A protein surface that mixes carboxylates with nonpolar side chains asks two things of a binder: polar partners for charges that would otherwise stay in water, and a close fit against the greasy patches between them. The site here, a largely helical, acidic face of a helix-hairpin-helix domain-containing protein from Usitatibacter palustris, poses this problem to a nanobody. All structures and outcomes below are computed predictions, and none comes from an experiment.

The target sequence is: MDETPKELFMRTLKVEPSIAGELEAAGFTCLDEVAYVPQDELLEVANVPEAQLLELRRMARIYLLSAESGDSSGMPDV

The starting nanobody is: QVQLVESGGGLVQAEGSLRLSCLVSGDVSSYSLLGWYRQAPGKQREFVARINSNGYTKYADSVRGRFTISKDNSKKTLYLQMGSLQPEDTAVYYCRLYSIDDYWGQGTQVTVSS

A model of the two together, with the target as the first chain:
Amino acid sequence: MDETPKELFMRTLKVEPSIAGELEAAGFTCLDEVAYVPQDELLEVANVPEAQLLELRRMARIYLLSAESGDSSGMPDV
Amino acid sequence: QVQLVESGGGLVQAEGSLRLSCLVSGDVSSYSLLGWYRQAPGKQREFVARINSNGYTKYADSVRGRFTISKDNSKKTLYLQMGSLQPEDTAVYYCRLYSIDDYWGQGTQVTVSS
């Protein structure tokens, strides 16, 4: 994959460049980390509200479960 | 159930090398995030390295350039190659499977003598 972490997060988590940039700056490189690192590490991401970080975690978990099942559509619409 | 079993610890002289293994058994997602932590006596457990499902790695600053994390998905085994070992690396090393259930091994002792 030639996609940067920022580009990955914008595409999969539907976030604006600034939020994706904060995730990348905090050292997140893939959805696995957003989904599964300890919550206190997730919540250390600067300049992103806690509620938004937890929503991104939820979205990442949903995306990964869809990809594991072989669903090519990825993220569900809900 | 998932079980994690570390091996490869032991006593080694400073500047030596050691390779730790962690066998992951059970029904586990192939996309799981895996890592190593360590705990020295009287200290909190600290992050050492992790590897994600795409093979991208992250290291603590204290081990960068000396330690290499890797995995072999066909053998369901996580590795930590430790080089240029120093007495400060003495600790119990734990492997971790990051998942909804979050699993840890029992740990393996690494002792680096001067």
């Amino acid at each position: 994959m030639d996609e940067t972490p920022k580009e990955l997060f914008m595409r999969t988590l539907k976030v604006e460049p600034s939020i994706a940039g904060e995730l990348e700056a905090a050292g997140f490189t893939c959805l696995d980390e957003v989904a599964y690192v300890p919550q206190d590490e997730l919540l250390e991401v600067a300049n992103v509200p806690e509620a938004q970080l937890l929503e991104l975690r939820r979205m990442a978990r949903i995306y990964l479960l869809s990809a594991e099942s072989g669903d090519s559509s990825g993220m569900p619409d809900v | 159930q998932v079980q994690l079993v570390e091996s490869g610890g032991g006593l080694v002289q400073a500047e030596g090398s050691l390779r730790l293994s962690c066998l992951v058994s059970g029904d586990v997602s192939s996309y799981s995030l895996l890592g190593w932590y360590r705990q020295a006596p009287g200290k909190q457990r600290e992050f050492v390295a992790r590897i994600n499902s795409n093979g991208y790695t992250k290291y603590a600053d204290s081990v960068r350039g000396r330690f290499t994390i890797s995995k072999d998905n066909s053998k369901k085994t996580l590795y930590l190659q430790m080089g240029s070992l120093q007495p400060e690396d003495t600790a119990v090393y734990y492997c971790r499977l990051y998942s909804i259930d979050d699993y840890w091994g029992q740990g393996t002792q690494v002792t680096v003598s001067s």

Numbering runs sequentially along each chain, not by an antibody scheme. Target residues are always marked as such, and all others belong to the nanobody. The starting design is the first running best, and each design is made from the running best of the moment.

The first design is Y31R/Y98I. Y31, in CDR1, only grazes target D32, while Y98, in CDR3, rests against target Y36, V37 and P38. Versus the running best, the variant is predicted to be about an equally good binder, and it is not kept. Its placement on the target is uncertain, so neither new side chain can be assigned contacts.

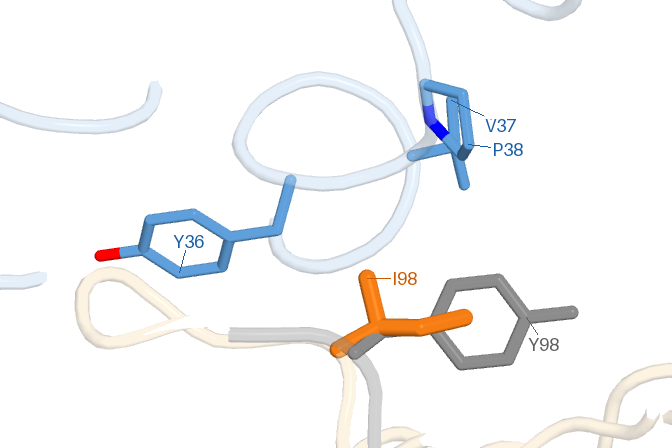
Y98I beside target Y36, V37 and P38, with the old side chain in gray, the new one in orange and target residues in blue. Here and below, any dashes link polar atoms that lie close in one sampled model; the text follows the consensus of the predictions, so the two can differ.

S30T adds a methyl group to a CDR1 serine that has no consistent contact with the target. Predicted affinity stays level, and the serine remains. Threonine finds no steady partner either, which probably explains the indifference.

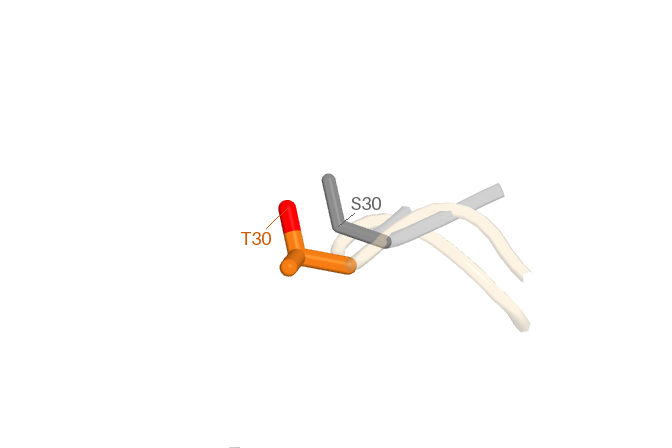
S30T, with the old binder overlaid on the new pose and no target residue near enough to draw.

N54E/S99D introduces two acids. N54, in CDR2, lightly brushes target C30, and S99, in CDR3, does the same to target Y36. Modelled engagement of the target is essentially unchanged, and the pair is dropped. No reliable pose emerges, so this says little about how the acidic site receives extra negative charge.

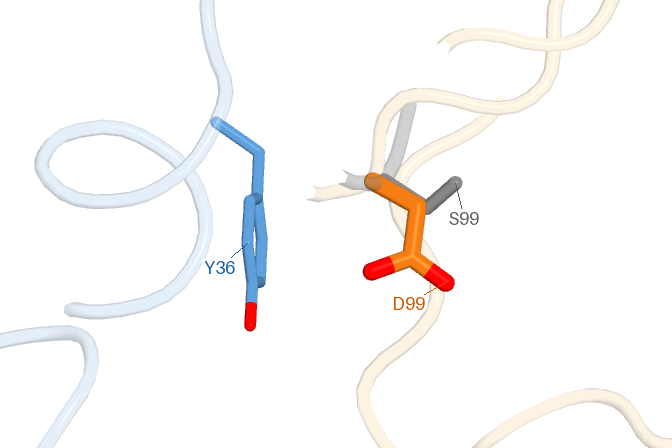
S99D near target Y36.

Y98M/S99G replaces the tyrosine lying on target Y36, V37 and P38, along with the serine that skims target Y36. The model suggests that this leaves affinity higher than before, and the design becomes the running best. M98 keeps target Y36 and P38, while G99 remains marginal. The nanobody also shifts: R96 leaves target P38, and Y31 settles against target D32, L64 and A67. A flexible methionine and a glycine may let CDR3 accommodate this new seating, though this design cannot separate their effects.

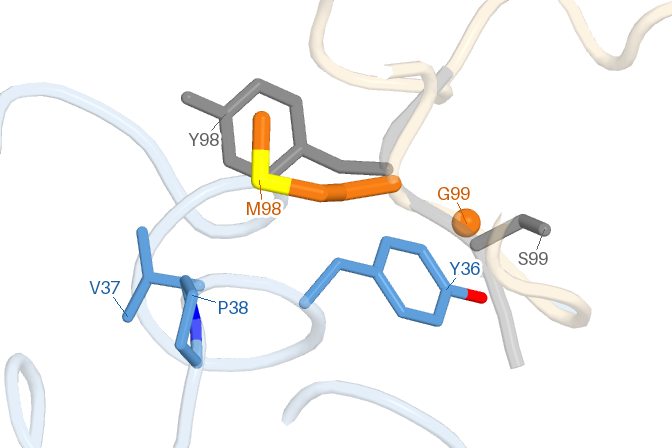
Y98M/S99G with target Y36, V37 and P38.

Y56N changes a CDR2 tyrosine that leans on target T29. Versus the running best, the variant is predicted to be the stronger binder, and it is carried forward. N56 still sits against target T29 and now hydrogen bonds to it. A compact polar side chain seems to suit this spot better than a long phenol that offers only packing.

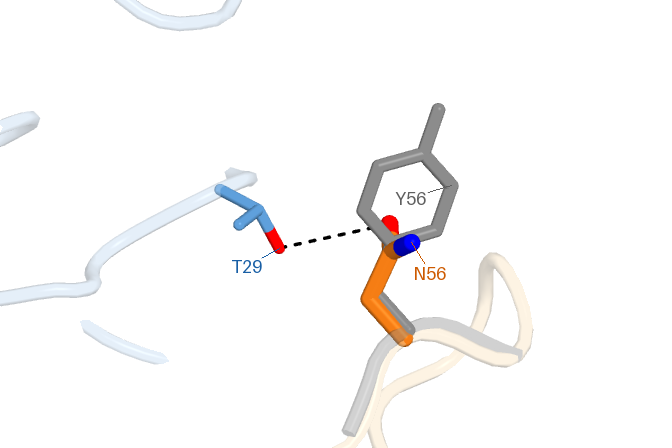
Y56N beside target T29.

Y31M/R50K alters two separate contacts. Y31 at this point covers target L64, A67 and E68, while R50, in CDR2, lies on target V37 and forms a salt bridge with target E41. Predicted affinity falls sharply, and both replacements are discarded. M31 reaches only target L64, whereas K50 keeps arginine's partners and adds a salt bridge to target E33. Losing the ring's broad coverage is the more visible explanation, but lysine may also be a poor substitute for arginine's flat, multiply hydrogen-bonding group.

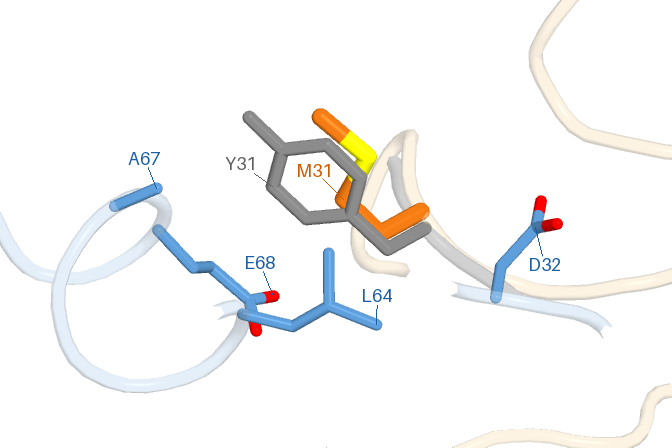
Y31M with target D32, L64, A67 and E68.

L33I swaps isomers at a CDR1 position nestled against target D32, E33, Y36 and V37. Modelled engagement stays about the same, so leucine is retained. I33 loses target V37, but the pose shifts, R50 pairs with target E33, and M98 gains contact with target Y36. These changes may roughly cancel.

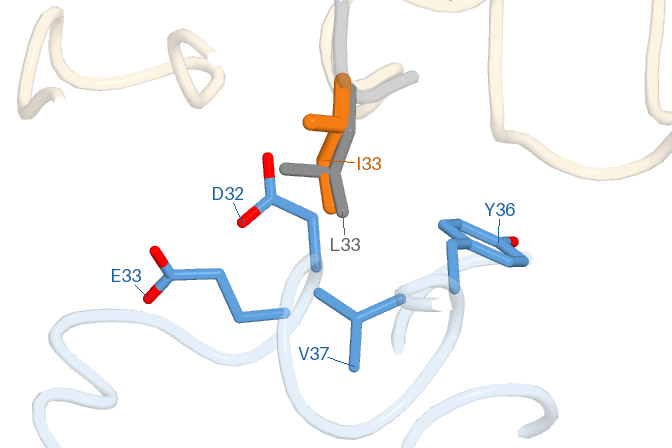
L33I among target D32, E33, Y36 and V37.

N52A trims a CDR2 asparagine that hydrogen bonds to target T29 and E33 and lies against target C30 and E33. The model suggests that affinity ends up higher, making this the running best. A52 merely touches target E33, but its neighbours step in: N54 bonds to target T29 and contacts target C30, and N56 bonds to target E33. The asparagine may have been crowding the loop, so a residue that makes hydrogen bonds can still be worth replacing.

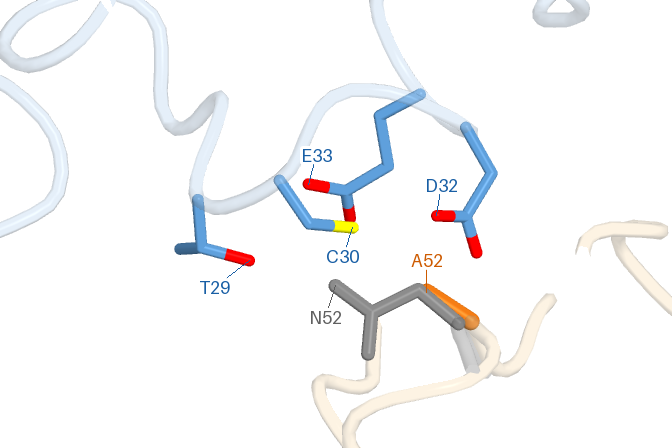
N52A with target T29, C30, D32 and E33.

L33I/A52S revisits the leucine on target D32, E33, Y36 and V37, together with the alanine touching target E33. The variant is expected to bind more strongly than the running best, and both replacements are adopted. I33 holds all of leucine's contacts, and S52 adds a hydrogen bond to target E33, although Y31 loses touch with target D32. Since L33I alone was neutral in an earlier background, serine is the likelier contributor, offering the carboxylate a donor with little added bulk.

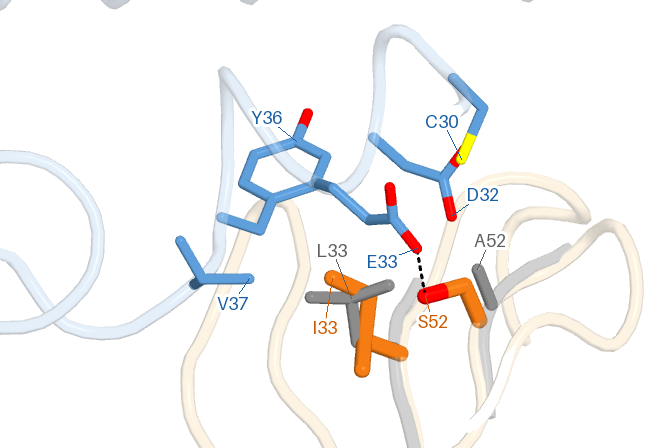
L33I/A52S with target C30, D32, E33, Y36 and V37.

S52Y/S53T enlarges adjacent serines. S52 hydrogen bonds to target E33, and S53 binds target D32 through both backbone and side chain. Predicted affinity drops steeply, and the serines stay. T53 preserves its bonds, but Y52 lies across target E33 and V37 without the hydrogen bond. The pose shifts, I33 loses target E33, and R50 loses target E33 and V37. The ring probably intrudes on space these neighbours need, though threonine may share the cost.

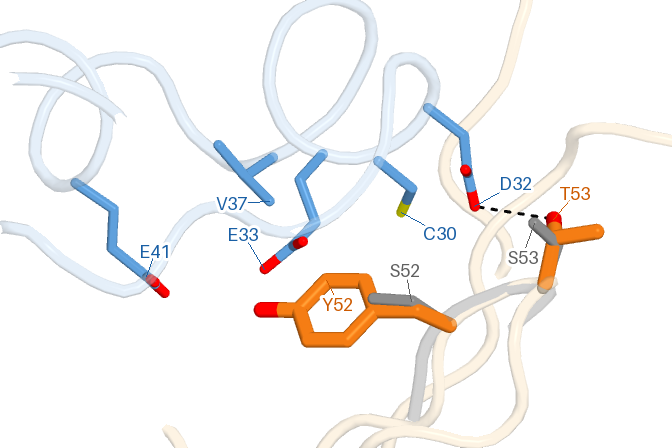
S52Y/S53T with target C30, D32, E33, V37 and E41.

S29F/G99S replaces a CDR1 serine that hydrogen bonds to target E68 and the glycine that grazes target Y36. Modelled engagement holds steady, and the running best stands. F29 spreads over target Y36, L64, L65 and E68, while S99 remains peripheral. S30 takes over the bond to target E68, and Y31 regains target D32. The extra buried surface brings no net gain, for reasons the contacts do not reveal.

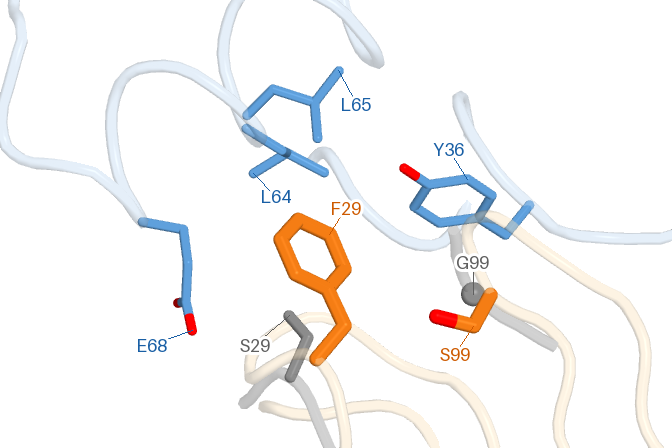
S29F/G99S with target Y36, L64, L65 and E68.

S53T/N54T changes the serine bonded to target D32 and the asparagine that bonds to target T29 and rests on target C30. The model suggests that this leaves affinity lower, so it is set aside. Both threonines keep those contacts, and T53 adds packing on target D32. However, N56 trades its bond with target T29 for one to the backbone of target G27, and K58 loses a salt bridge with target E41. Adjacent branched side chains may nudge the loop enough to disturb residues farther along it.

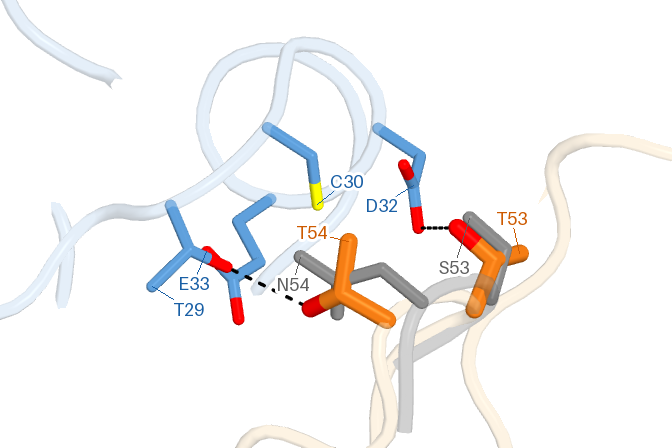
S53T/N54T with target T29, C30, D32 and E33.

S29D puts an acid in place of the serine bonded to target E68. Versus the running best, the variant is predicted to bind about equally well, and it is not adopted. D29 sits near the like charge of target E68, but S30 again supplies the hydrogen bond and Y31 touches target D32. These adjustments may offset the repulsion.

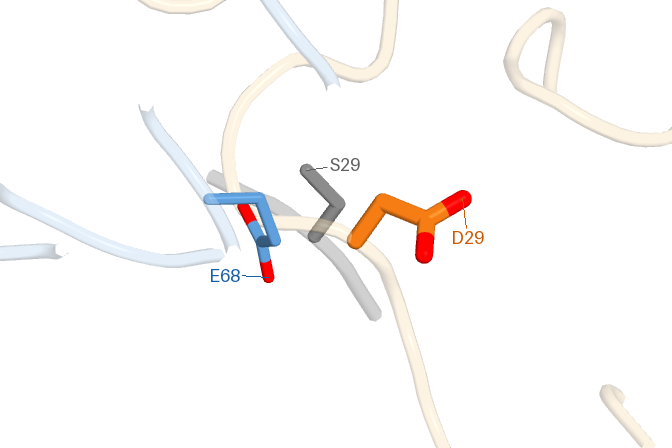
S29D beside target E68.

G99S, now on its own, changes the glycine at the fringe of target Y36. Predicted affinity stays level, and glycine is kept. S99 hardly reaches that tyrosine, while I100 moves from target L65 to target Y36. This hints that methionine mattered more in Y98M/S99G, although the background has since changed.

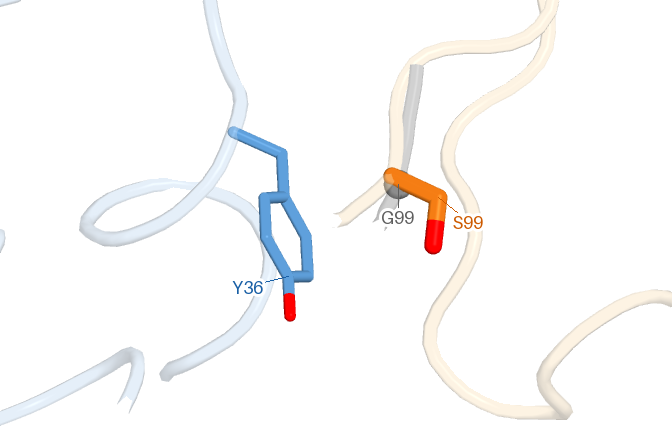
G99S near target Y36.

N56H replaces the asparagine that lies on target T29 and hydrogen bonds to both target T29 and E33. Modelled engagement is much as before, so N56 remains. Histidine retains the packing and the bond to target E33, but gives up the bond to target T29. A modestly sized donor seems sufficient here, whether amide or imidazole.

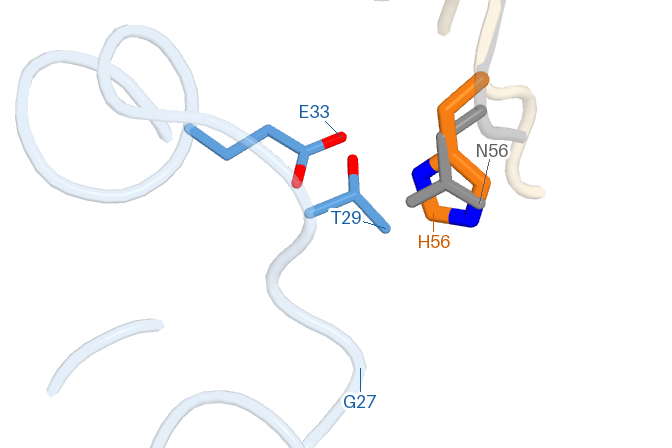
N56H with target G27, T29 and E33.

S30L/N54Q changes a serine that just brushes target E68 and lengthens the asparagine engaging target T29 and C30. The model suggests a loss of affinity, and neither replacement is kept. L30 lies against target E68 and bonds to it through the backbone. Q54 still touches target C30 but loses the bond to target T29, and both S52 and N56 let go of target E33. The longer amide plausibly disrupts the CDR2 network, though leucine's part is not isolated.

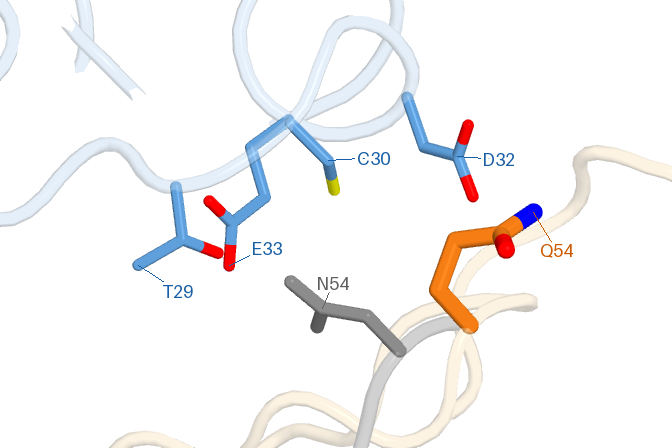
N54Q with target T29, C30, D32 and E33.

R50Y/S53R moves a positive charge along CDR2. R50 forms salt bridges with target E33 and E41 and lies over target V37, while S53 hydrogen bonds to target D32. The variant is predicted to be a much weaker binder than the running best, and it is discarded. Y50 touches target E33 and V37 but cannot form salt bridges, and R53 scarcely meets target D32. In CDR1, S29, Y31 and I33 lose target E68, A67 and D32, respectively. A positive charge apparently helps on this acidic face only where it can reach a partner.

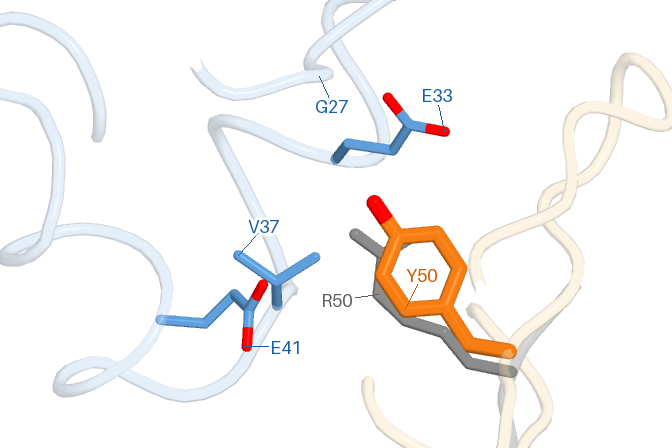
R50Y with target G27, E33, V37 and E41.

The best design overall is the one reached with L33I/A52S, which differs from the start by L33I/N52S/Y56N/Y98M/S99G. It is predicted to bind far more strongly than the start, with a confidently modelled interface.

Its sequence is: QVQLVESGGGLVQAEGSLRLSCLVSGDVSSYSILGWYRQAPGKQREFVARISSNGNTKYADSVRGRFTISKDNSKKTLYLQMGSLQPEDTAVYYCRLMGIDDYWGQGTQVTVSS

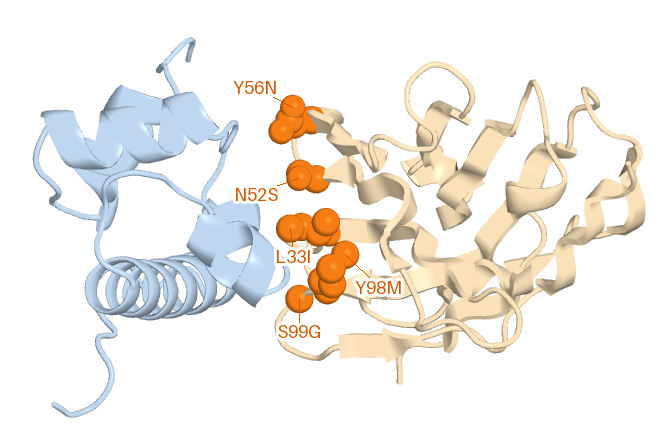
The final complex, with the target in pale blue, the binder in pale orange and the side chains that differ from the start as orange spheres.

For this target, the predictions favor a compact polar CDR2 flanked by nonpolar packing. R50 pairs with target E33 and E41, and K58 also meets target E41. Position 52 does best as a small donor to target E33, S53 holds target D32, N54 meets target T29 and C30, and position 56 accepts asparagine or histidine. Around this network, the models favor tyrosine at 31 against target L64, A67 and E68, isoleucine or leucine at 33 over target D32, E33, Y36 and V37, and methionine at 98 on target Y36 and P38, with I100 reaching target L65. Positions 29 and 99 tolerate the alternatives tried. They disfavor bulk at 52, branched or longer side chains at 53 and 54, and giving up R50 or the well-seated Y31, although these warnings rest mostly on paired replacements whose individual costs are unknown.